Nanobody variants against a Eubacteriales Se/S carrier-like protein

The starting design is a 118-residue nanobody (VHH) modelled against a putative Se/S carrier protein-like domain-containing protein from Eubacteriales. Its three binding loops, CDR1 to CDR3, rest on two helical stretches of the target and an adjoining loop. All structures and outcomes here are computed predictions, not measurements.

Target sequence: MSYMEEYGLIAFSSRQHAIHFSDILKLAGCPVQLVSTPREISLGCGLSIKFPITLTSKVMKVYERYKHPITGFYHIRRIGNRTQIMRIPC

Starting design: EVQLVESGGGVVQPGRSLRLSCAASGFKISDYVMHWVRQAPGKGLEWIGNINPLGSTDYNPSLKSLVTISRDDSTNTLYLQMNSLRAEDTAIYYCAREDFFTEALDYWGKGTLVTVSS

Co-folded model of the target and the binder:
């Protein structure tokens, strides 16, 4: 059975903004994870927020109200060793 | 327990300035959009403005030149600076916290009375 993982990701250039927004999302009841920004997305070091894809609308709503600076919103699907990355307009 | 306590109200002369404080406990004010709202005697609520987690402010256009909202994250305190006070600024002033999803103001202080009188 091929392993599949699907999740949302918010990429940041600022560590402080990533940490702060992650804390806000957790306070709002969104179980998110700080992760290193995937190499396919970032040319340098960065932090990203990984969140369950089912929480996308809630996460987007908080983002749209608070507008922490981000580099992008992504939908990521990993099947075996293949990765699909779709940038979500926001 | 979430609490908001306003202070700094009192009687002031027209043309003077006044700074109100809102001490918050049970949450960090830097994690929420925080608002100031006032109610003049016999009138409805009037929105003054807000400050978001990043420190960006937005104001009621009719009050924008007269008020400034700020906060001190180290003391968890929200401020309202009011300048050139007029009799119509007589009101109870409230601070309030915005809900993450509904944008409703879910927690309010008890208010502090400002009376502008000669």
């Amino acid at each position: 059975m091929s392993y599949m993982e699907e999740y949302g990701l918010i990429a940041f250039s600022s560590r402080q903004h990533a940490i702060h927004f992650s804390d806000i999302l957790k306070l709002a009841g969104c179980p998110v994870q700080l992760v290193s920004t995937p190499r396919e997305i970032s040319l340098g070091c960065g932090l990203s927020i990984k969140f369950p894809i089912t929480l996308t609308s809630k996460v987007m709503k908080v983002y749209e109200r608070y507008k922490h600076p981000i580099t992008g919103f992504y939908h990521i699907r990993r099947i075996g060793n293949r990765t699909q990355i779709m940038r979500i307009p926001c | 327990e979430v609490q908001l306590v306003e202070s700094g109200g009192g009687v002031v002369q027209p043309g003077r300035s006044l700074r109100l404080s809102c001490a918050a406990s049970g949450f960090k004010i830097s994690d929420y959009v925080m608002h100031w709202v006032r109610q003049a005697p016999g009138k409805g609520l009037e929105w003054i403005g807000n400050i978001n987690p990043l420190g960006s402010t937005d104001y009621n256009p009719s009050l924008k030149s007269l008020v400034t909202i700020s906060r001190d994250d180290s003391t968890n305190t929200l401020y309202l600076q009011m300048n050139s006070l007029r009799a119509e600024d007589t009101a109870i002033y409230y601070c309030a916290r915005e809900d993450f999803f509904t944008e409703a103001l879910d927690y309010w202080g008890k208010g502090t009375l400002v009376t502008v009188s000669s």

Numbering runs sequentially along each chain and follows no antibody scheme. In the binder's CDR1, Ser30 and Asp31 hydrogen-bond to target His20. Asp31 also lies against target Ile24 and Leu27 and makes a backbone hydrogen bond to target Tyr66, on which binder Val33 rests. In CDR2, Pro53 meets target Ile24 and Tyr66, and Leu54 meets target His68. In CDR3, Phe100 covers target Ile24, Leu27, Ala28 and Tyr66, Phe101 reaches target Ala28, Lys58 and Val62, and Glu98 and Glu103 form salt bridges with target Arg65.

Each variant is made from, and compared with, the best design so far, called the incumbent.

1. Q: Does Tyr32Val reduce the binder's predicted affinity for the target? A: Yes, predicted affinity falls sharply, and the starting design remains the incumbent. Tyr32 in CDR1 only grazes target Tyr66, yet with valine the binder cannot be placed reliably. So slight a contact does not explain the loss; the ring may help support the binder's own loops.

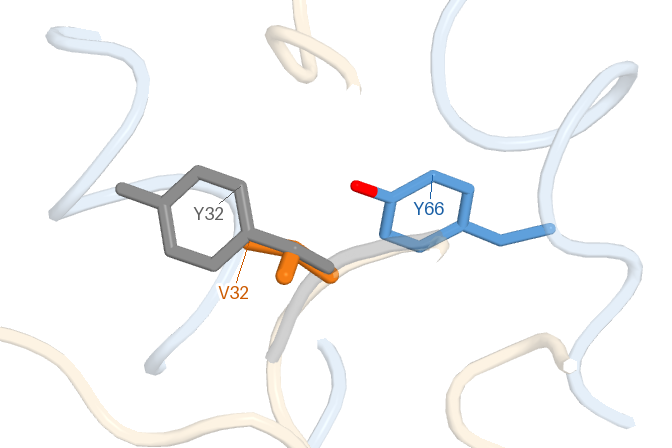
Tyr32Val laid onto the incumbent's pose near target Tyr66, with the old side chain gray, the new one orange and target residues blue. Here and below, any dashes link polar atoms that lie close in one sampled model; only those that persist from model to model count as bonds in the text.

2. Q: Does the Phe101Val variant weaken or strengthen the modelled association with the target? A: It weakens it greatly in the model and is set aside. Binder Phe101 spans target Ala28, Lys58 and Val62, touching both helical stretches, and with valine no convincing pose emerges. Valine is also hydrophobic but is probably too short to cover that distance.

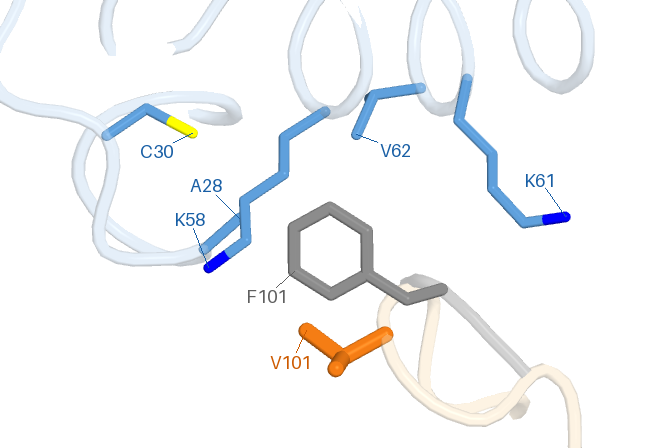
Phe101Val laid onto the incumbent's pose, with target Ala28, Lys58, Lys61 and Val62.

3. Q: Is the variant with Tyr32Leu and Phe101Leu predicted to be a stronger binder? A: No, it is predicted to be far weaker, and neither mutation is kept. Leucines replace the ring that brushes target Tyr66 and the ring that lies on target Ala28, Lys58 and Val62, leaving the pose uncertain. Leucine may be a poor substitute for a flat aromatic face, but either mutation could be responsible.

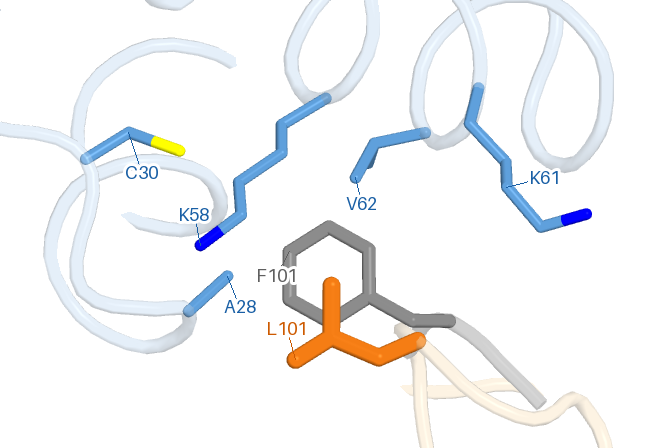
Phe101Leu laid onto the incumbent's pose, with target Ala28, Lys58, Lys61 and Val62.

4. Q: Does Glu98Gln undermine the incumbent's predicted hold on the target? A: Yes, it undermines it severely and is dropped. Binder Glu98 forms a salt bridge with target Arg65, whereas the glutamine variant has no dependable pose. Glutamine has nearly the same size and shape as glutamate, which suggests that the negative charge is what matters.

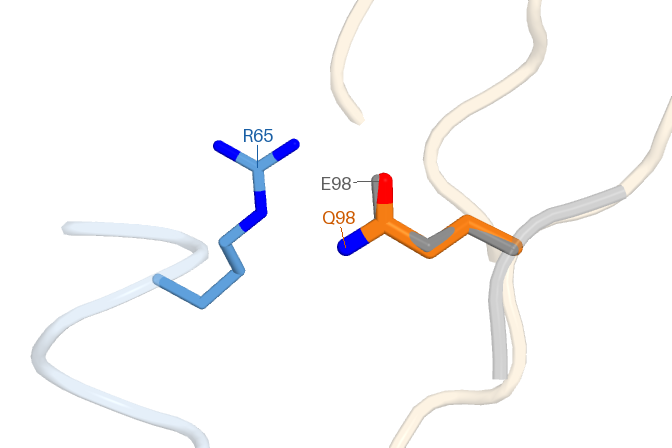
Glu98Gln laid onto the incumbent's pose, with target Arg65.

5. Q: Relative to the incumbent, would Leu54Tyr be expected to raise or lower binding? A: Lower it, most likely by a lot, so leucine stays. Binder Leu54 leans on His68 in the target's loop, and with tyrosine the model does not settle on a complex. The longer, stiffer side chain may not fit beside that loop.

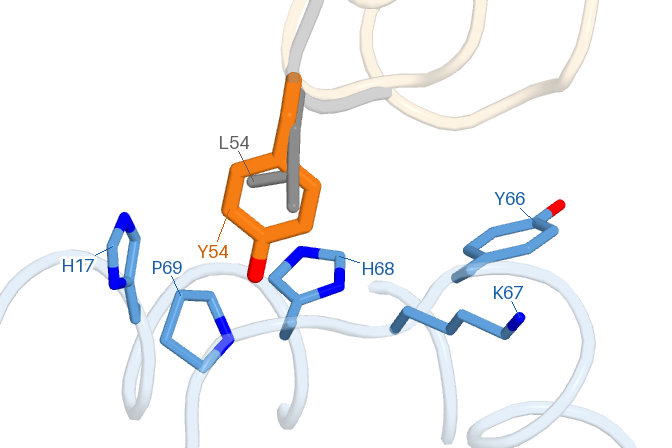
Leu54Tyr laid onto the incumbent's pose, with target His17, Tyr66, Lys67, His68 and Pro69.

6. Q: Hypothetically, would Tyr32Phe with Pro53Asp make this binder worse or better? A: Much worse, by prediction, and both are discarded. Binder position 32 loses only a hydroxyl, while position 53 trades a rigid proline on target Ile24 and Tyr66 for a charged side chain. No reliable pose results. A carboxylate on that largely nonpolar surface is a plausible cause, though neither mutation is tested alone.

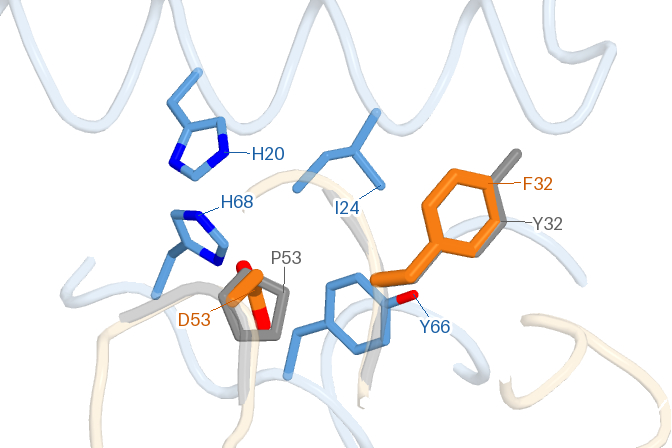
Pro53Asp and Tyr32Phe laid onto the incumbent's pose, with target His20, Ile24, Tyr66 and His68.

7. Q: Does Phe100Met reduce the binder's computed affinity? A: Yes, computed affinity drops steeply, and the incumbent stands. Binder Phe100 occupies the hydrophobic patch formed by target Ile24, Leu27, Ala28 and Tyr66. With methionine the binder's placement is in doubt, so nonpolar character alone seems insufficient. An unbranched, flexible chain may offer the patch too little shape.

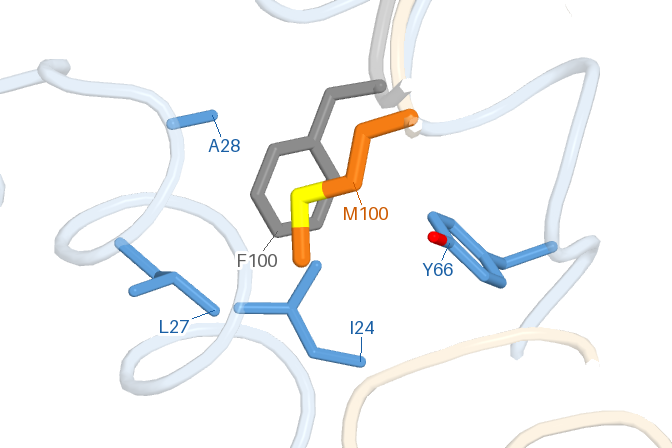
Phe100Met, with target Ile24, Leu27, Ala28 and Tyr66.

8. Q: Does the Phe101Asp variant weaken or strengthen the predicted association? A: It is predicted to weaken it greatly and is not kept. The binder's ring on target Ala28, Lys58 and Val62 gives way to a short acid, and no trustworthy pose remains. Aspartate could in principle pair with the lysine, but this position appears to need a large nonpolar surface more than a complementary charge.

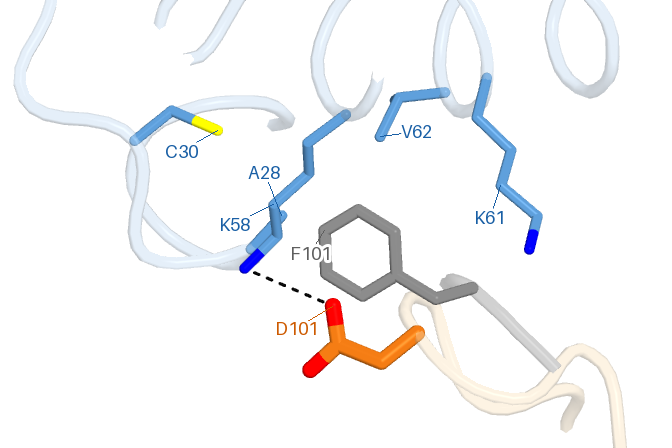
Phe101Asp, with target Ala28, Lys58, Lys61 and Val62.

9. Q: Is the variant with Asn50Ser and Leu54Gly a stronger binder in the model? A: No, it is modelled as much weaker, so the starting design stays. Binder Asn50 only skims target Arg65, Leu54 rests on target His68, and the variant cannot be positioned with confidence. Glycine removes the leucine side chain and may loosen CDR2, but its effect cannot be separated from the serine's.

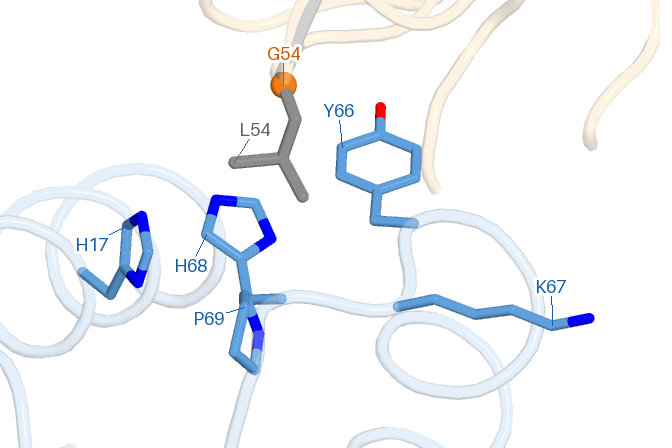
Leu54Gly laid onto the incumbent's pose, with target His17, Tyr66, Lys67, His68 and Pro69.

10. Q: Do Ser30Arg and Val33Phe undermine what the incumbent already does well? A: No, they build on it with a large predicted gain, and this variant becomes the incumbent. Binder Arg30 keeps the backbone hydrogen bond to target His20 and also lies against that residue. Binder Phe33 covers target Arg65 as well as Tyr66, where valine reached only the tyrosine. Binder Asp31 loses its backbone bond to target Tyr66. An aromatic ring suits arginine and tyrosine neighbours, so broader packing may explain the gain, but the credit belongs to the pair.

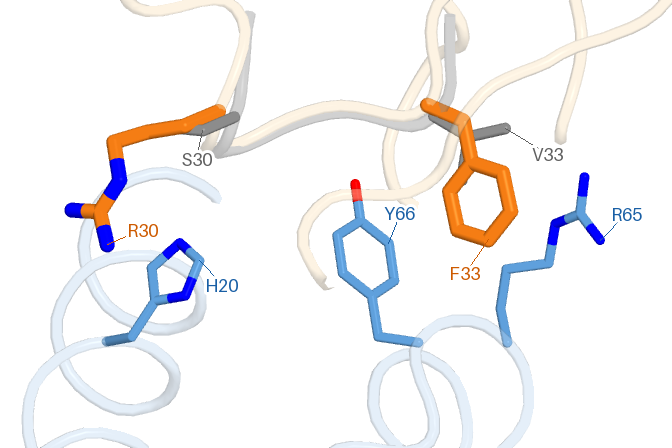
Val33Phe and Ser30Arg, with target His20, Arg65 and Tyr66.

11. Q: Relative to the incumbent, would Asp31Tyr be expected to raise or lower binding? A: Raise it, most likely, and the mutation is carried forward. Binder Asp31 hydrogen-bonds to target His20 and touches Ile24 and Leu27. Tyrosine gives up that bond but lies along target His20, Asp23, Ile24 and Leu27, hydrogen-bonds to Asp23 and restores the backbone bond to Tyr66. It probably helps by covering more of the helix and removing a negative charge near target Asp23.

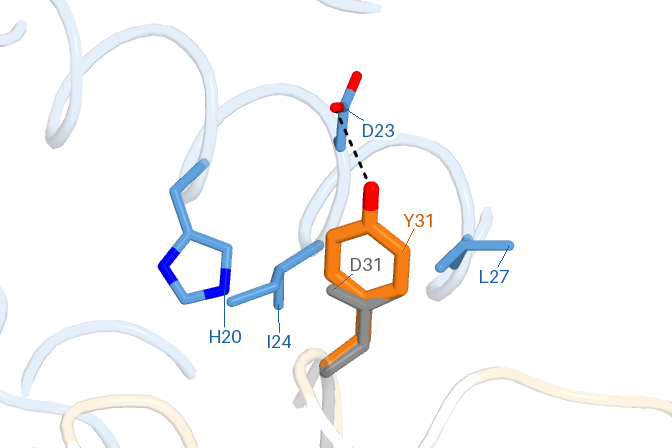
Asp31Tyr, with target His20, Asp23, Ile24 and Leu27.

12. Q: Hypothetically, would Tyr31Val make this design worse or better at binding the target? A: Far worse, the prediction says, so tyrosine is retained. Binder Tyr31 stretches along the target helix from His20 to Leu27, while the valine variant finds no secure pose. Valine lacks both tyrosine's reach and the side-chain hydrogen bonding that even aspartate offers, which may account for the loss.

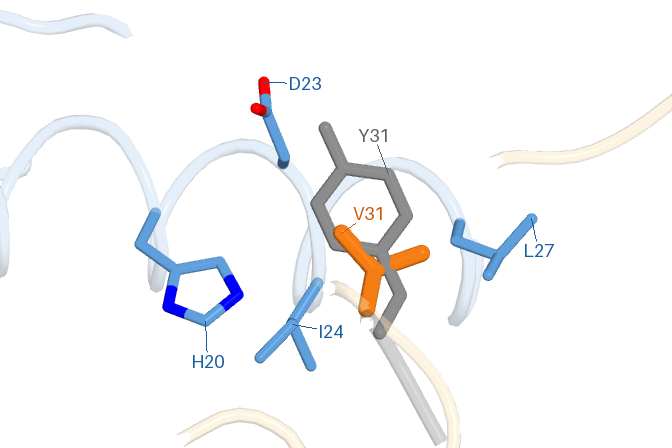
Tyr31Val, with target His20, Asp23, Ile24 and Leu27.

13. Q: Does Phe33Lys reduce the binder's predicted affinity? A: Yes, predicted affinity decreases greatly, and the incumbent is unchanged. Binder Phe33 sits against target Arg65 and Tyr66, and with lysine the arrangement of the complex becomes uncertain. Both valine and phenylalanine offer an uncharged surface here, whereas lysine's positive charge is probably repelled by the arginine.

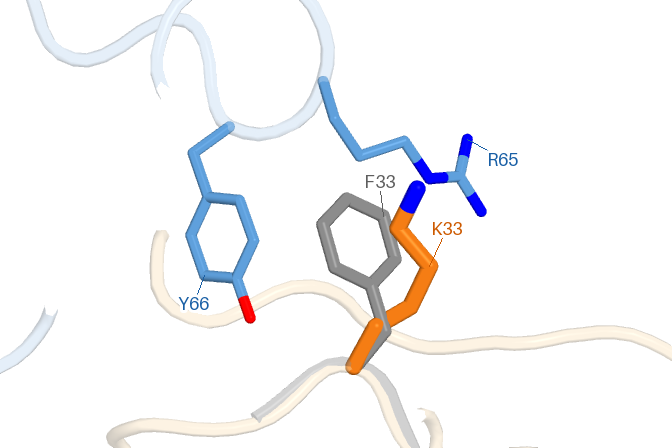
Phe33Lys laid onto the incumbent's pose, with target Arg65 and Tyr66.

14. Q: Does the Phe100Trp variant weaken or strengthen the modelled association? A: It does neither to any clear degree and is not adopted. Tryptophan keeps the contacts with target Ile24, Leu27, Ala28 and Tyr66 and adds Val62 and Arg65. Binder Arg30, Tyr32 and Asn52 gain packing on target His20, Leu27 and Tyr66, respectively. However, binder Phe101 leaves target Lys58 and Val62, and binder Tyr31 loses its backbone bond to target Tyr66. The gains and losses appear to cancel.

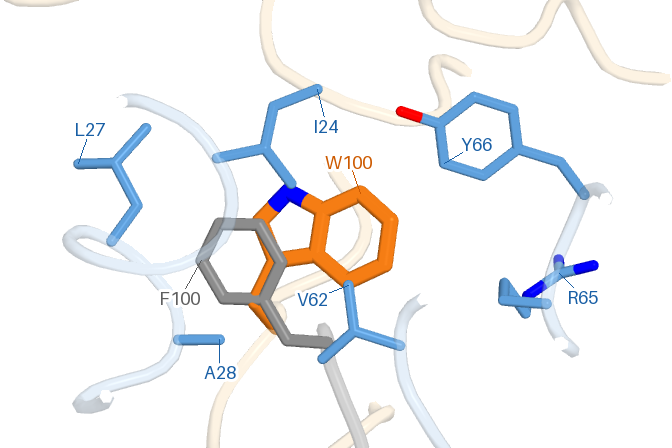
Phe100Trp, with target Ile24, Leu27, Ala28, Val62, Arg65 and Tyr66.

15. Q: Is the Phe100Ile variant expected to be a stronger binder? A: Yes, it is predicted to be stronger and becomes the incumbent. Isoleucine holds target Ile24, Leu27, Ala28 and Tyr66 and also reaches Val62. Binder Phe101 trades target Ala28 and Val62 for Lys61, and binder Glu103 loses its salt bridge with target Arg65. A compact, branched side chain may fit between the helices better than a ring while being firmer than methionine, although methionine is tested only in the starting design.

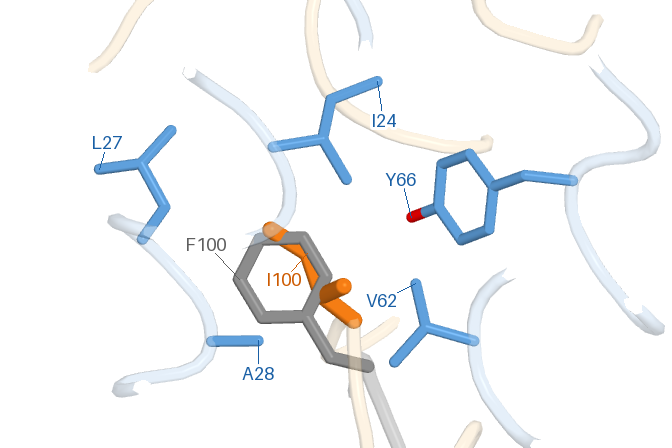
Phe100Ile, with target Ile24, Leu27, Ala28, Val62 and Tyr66.

16. Q: Does Asn52Ser undermine what the incumbent does well against the target? A: No, it keeps pace in the prediction, though without a gain it is not carried forward. Binder Asn52 makes only glancing contact with target Tyr66, and serine makes no consistent contact at all. Exchanging these small polar residues seems to matter little to the interface.

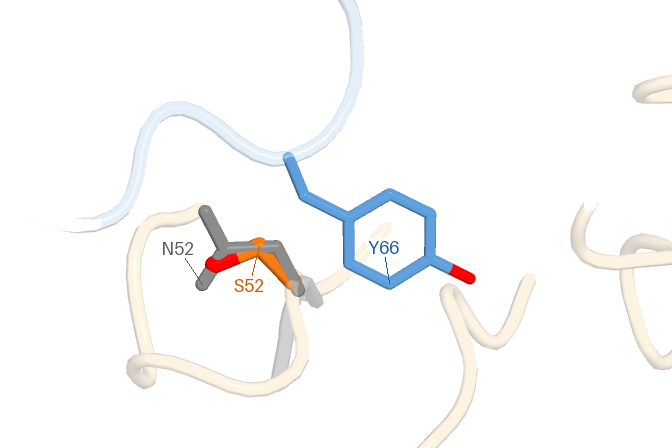
Asn52Ser, with target Tyr66.

17. Q: Relative to the incumbent, would Phe101His be expected to raise or lower binding? A: Lower it, most likely by a wide margin, so phenylalanine stays. Binder Phe101 now lies against target Lys58 and Lys61, with a backbone hydrogen bond to Lys61. Histidine instead touches target Ala28 and hydrogen-bonds to its backbone, while binder Ile100 loses target Ile24 and Val62. The smaller, more polar ring seems to draw this part of CDR3 away from its nonpolar packing.

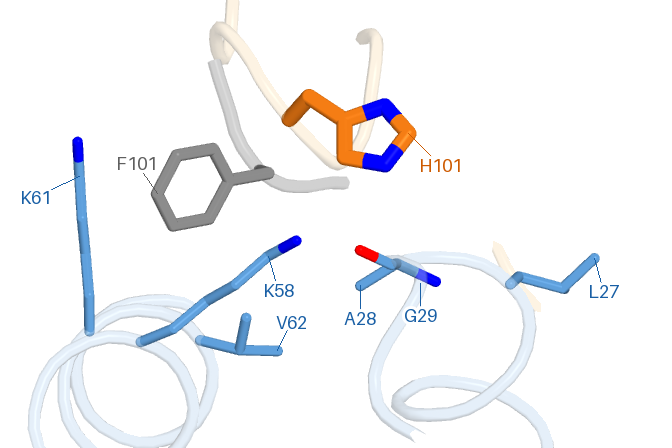
Phe101His, with target Leu27, Ala28, Lys58, Lys61 and Val62.

18. Q: Hypothetically, would Tyr31Val make the binder worse or better now that it carries Ile100? A: Much worse again, as computed, and it is dropped. This time there is a pose to inspect: valine keeps target Ile24 and Leu27 but loses tyrosine's packing on His20 and Asp23 and the hydrogen bond to Asp23. Binder Arg30 gains a salt bridge with target Asp23, which apparently cannot make up for the missing tyrosine.

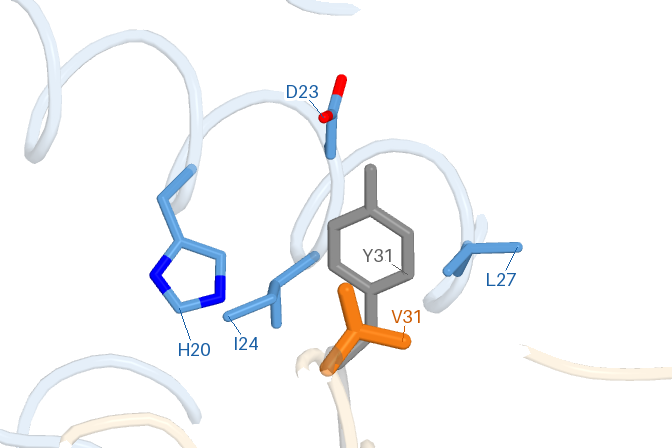
Tyr31Val, with target His20, Asp23, Ile24 and Leu27.

19. Q: Does Pro53Arg reduce the binder's modelled affinity? A: Yes, modelled affinity falls a long way, and proline is kept. Binder Pro53 nestles against target Ile24 and Tyr66, and arginine yields no credible pose. A long, charged side chain probably suits this spot poorly, and losing proline may also reshape CDR2. The earlier variant containing Pro53Asp fits either reading.

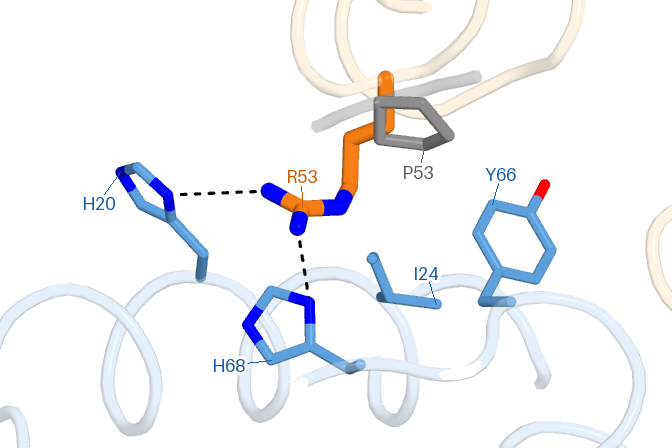
Pro53Arg laid onto the incumbent's pose, with target His20, Ile24, Tyr66 and His68.

The best design overall is variant 15, which carries Ser30Arg, Asp31Tyr, Val33Phe and Phe100Ile. It is predicted to bind far better than the starting design, and its interface is modelled with confidence.

Final design: EVQLVESGGGVVQPGRSLRLSCAASGFKIRYYFMHWVRQAPGKGLEWIGNINPLGSTDYNPSLKSLVTISRDDSTNTLYLQMNSLRAEDTAIYYCAREDIFTEALDYWGKGTLVTVSS

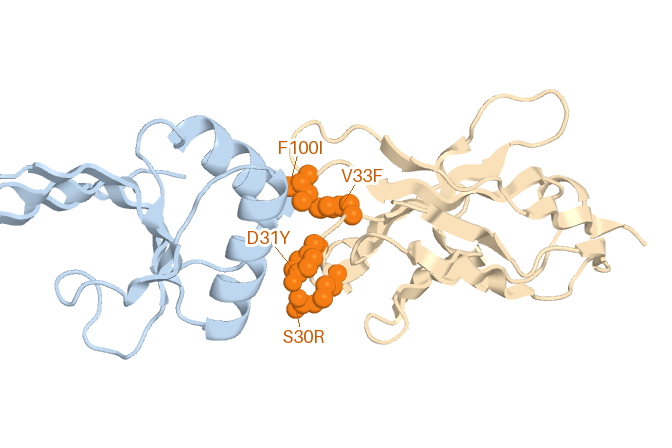
The whole final complex, with the target pale blue, the binder pale orange and the side chains that differ from the start as orange spheres.

The predictions favor a binder that covers the target's hydrophobic patch of Ile24, Leu27, Ala28, Val62 and Tyr66 and complements the polar residues around it. At binder position 100, isoleucine does this best, with phenylalanine and tryptophan behind it. Position 31 favors tyrosine, which lies along the helix and hydrogen-bonds to target Asp23. Position 101 favors phenylalanine against target Lys58 and Lys61, and position 98 a negative charge facing target Arg65. Binder Phe33, on target Arg65 and Tyr66, and binder Arg30, at target His20, are favored as a pair. Binder Pro53 and Leu54 are worth keeping, as is Tyr32 despite its slight contact, while position 52 accepts asparagine or serine.

In the binder, the predictions argue against valine at 31, 32 or 101, aspartate or histidine at 101, methionine at 100, tyrosine at 54, a positive charge at 33 or 53, and removing the negative charge at 98.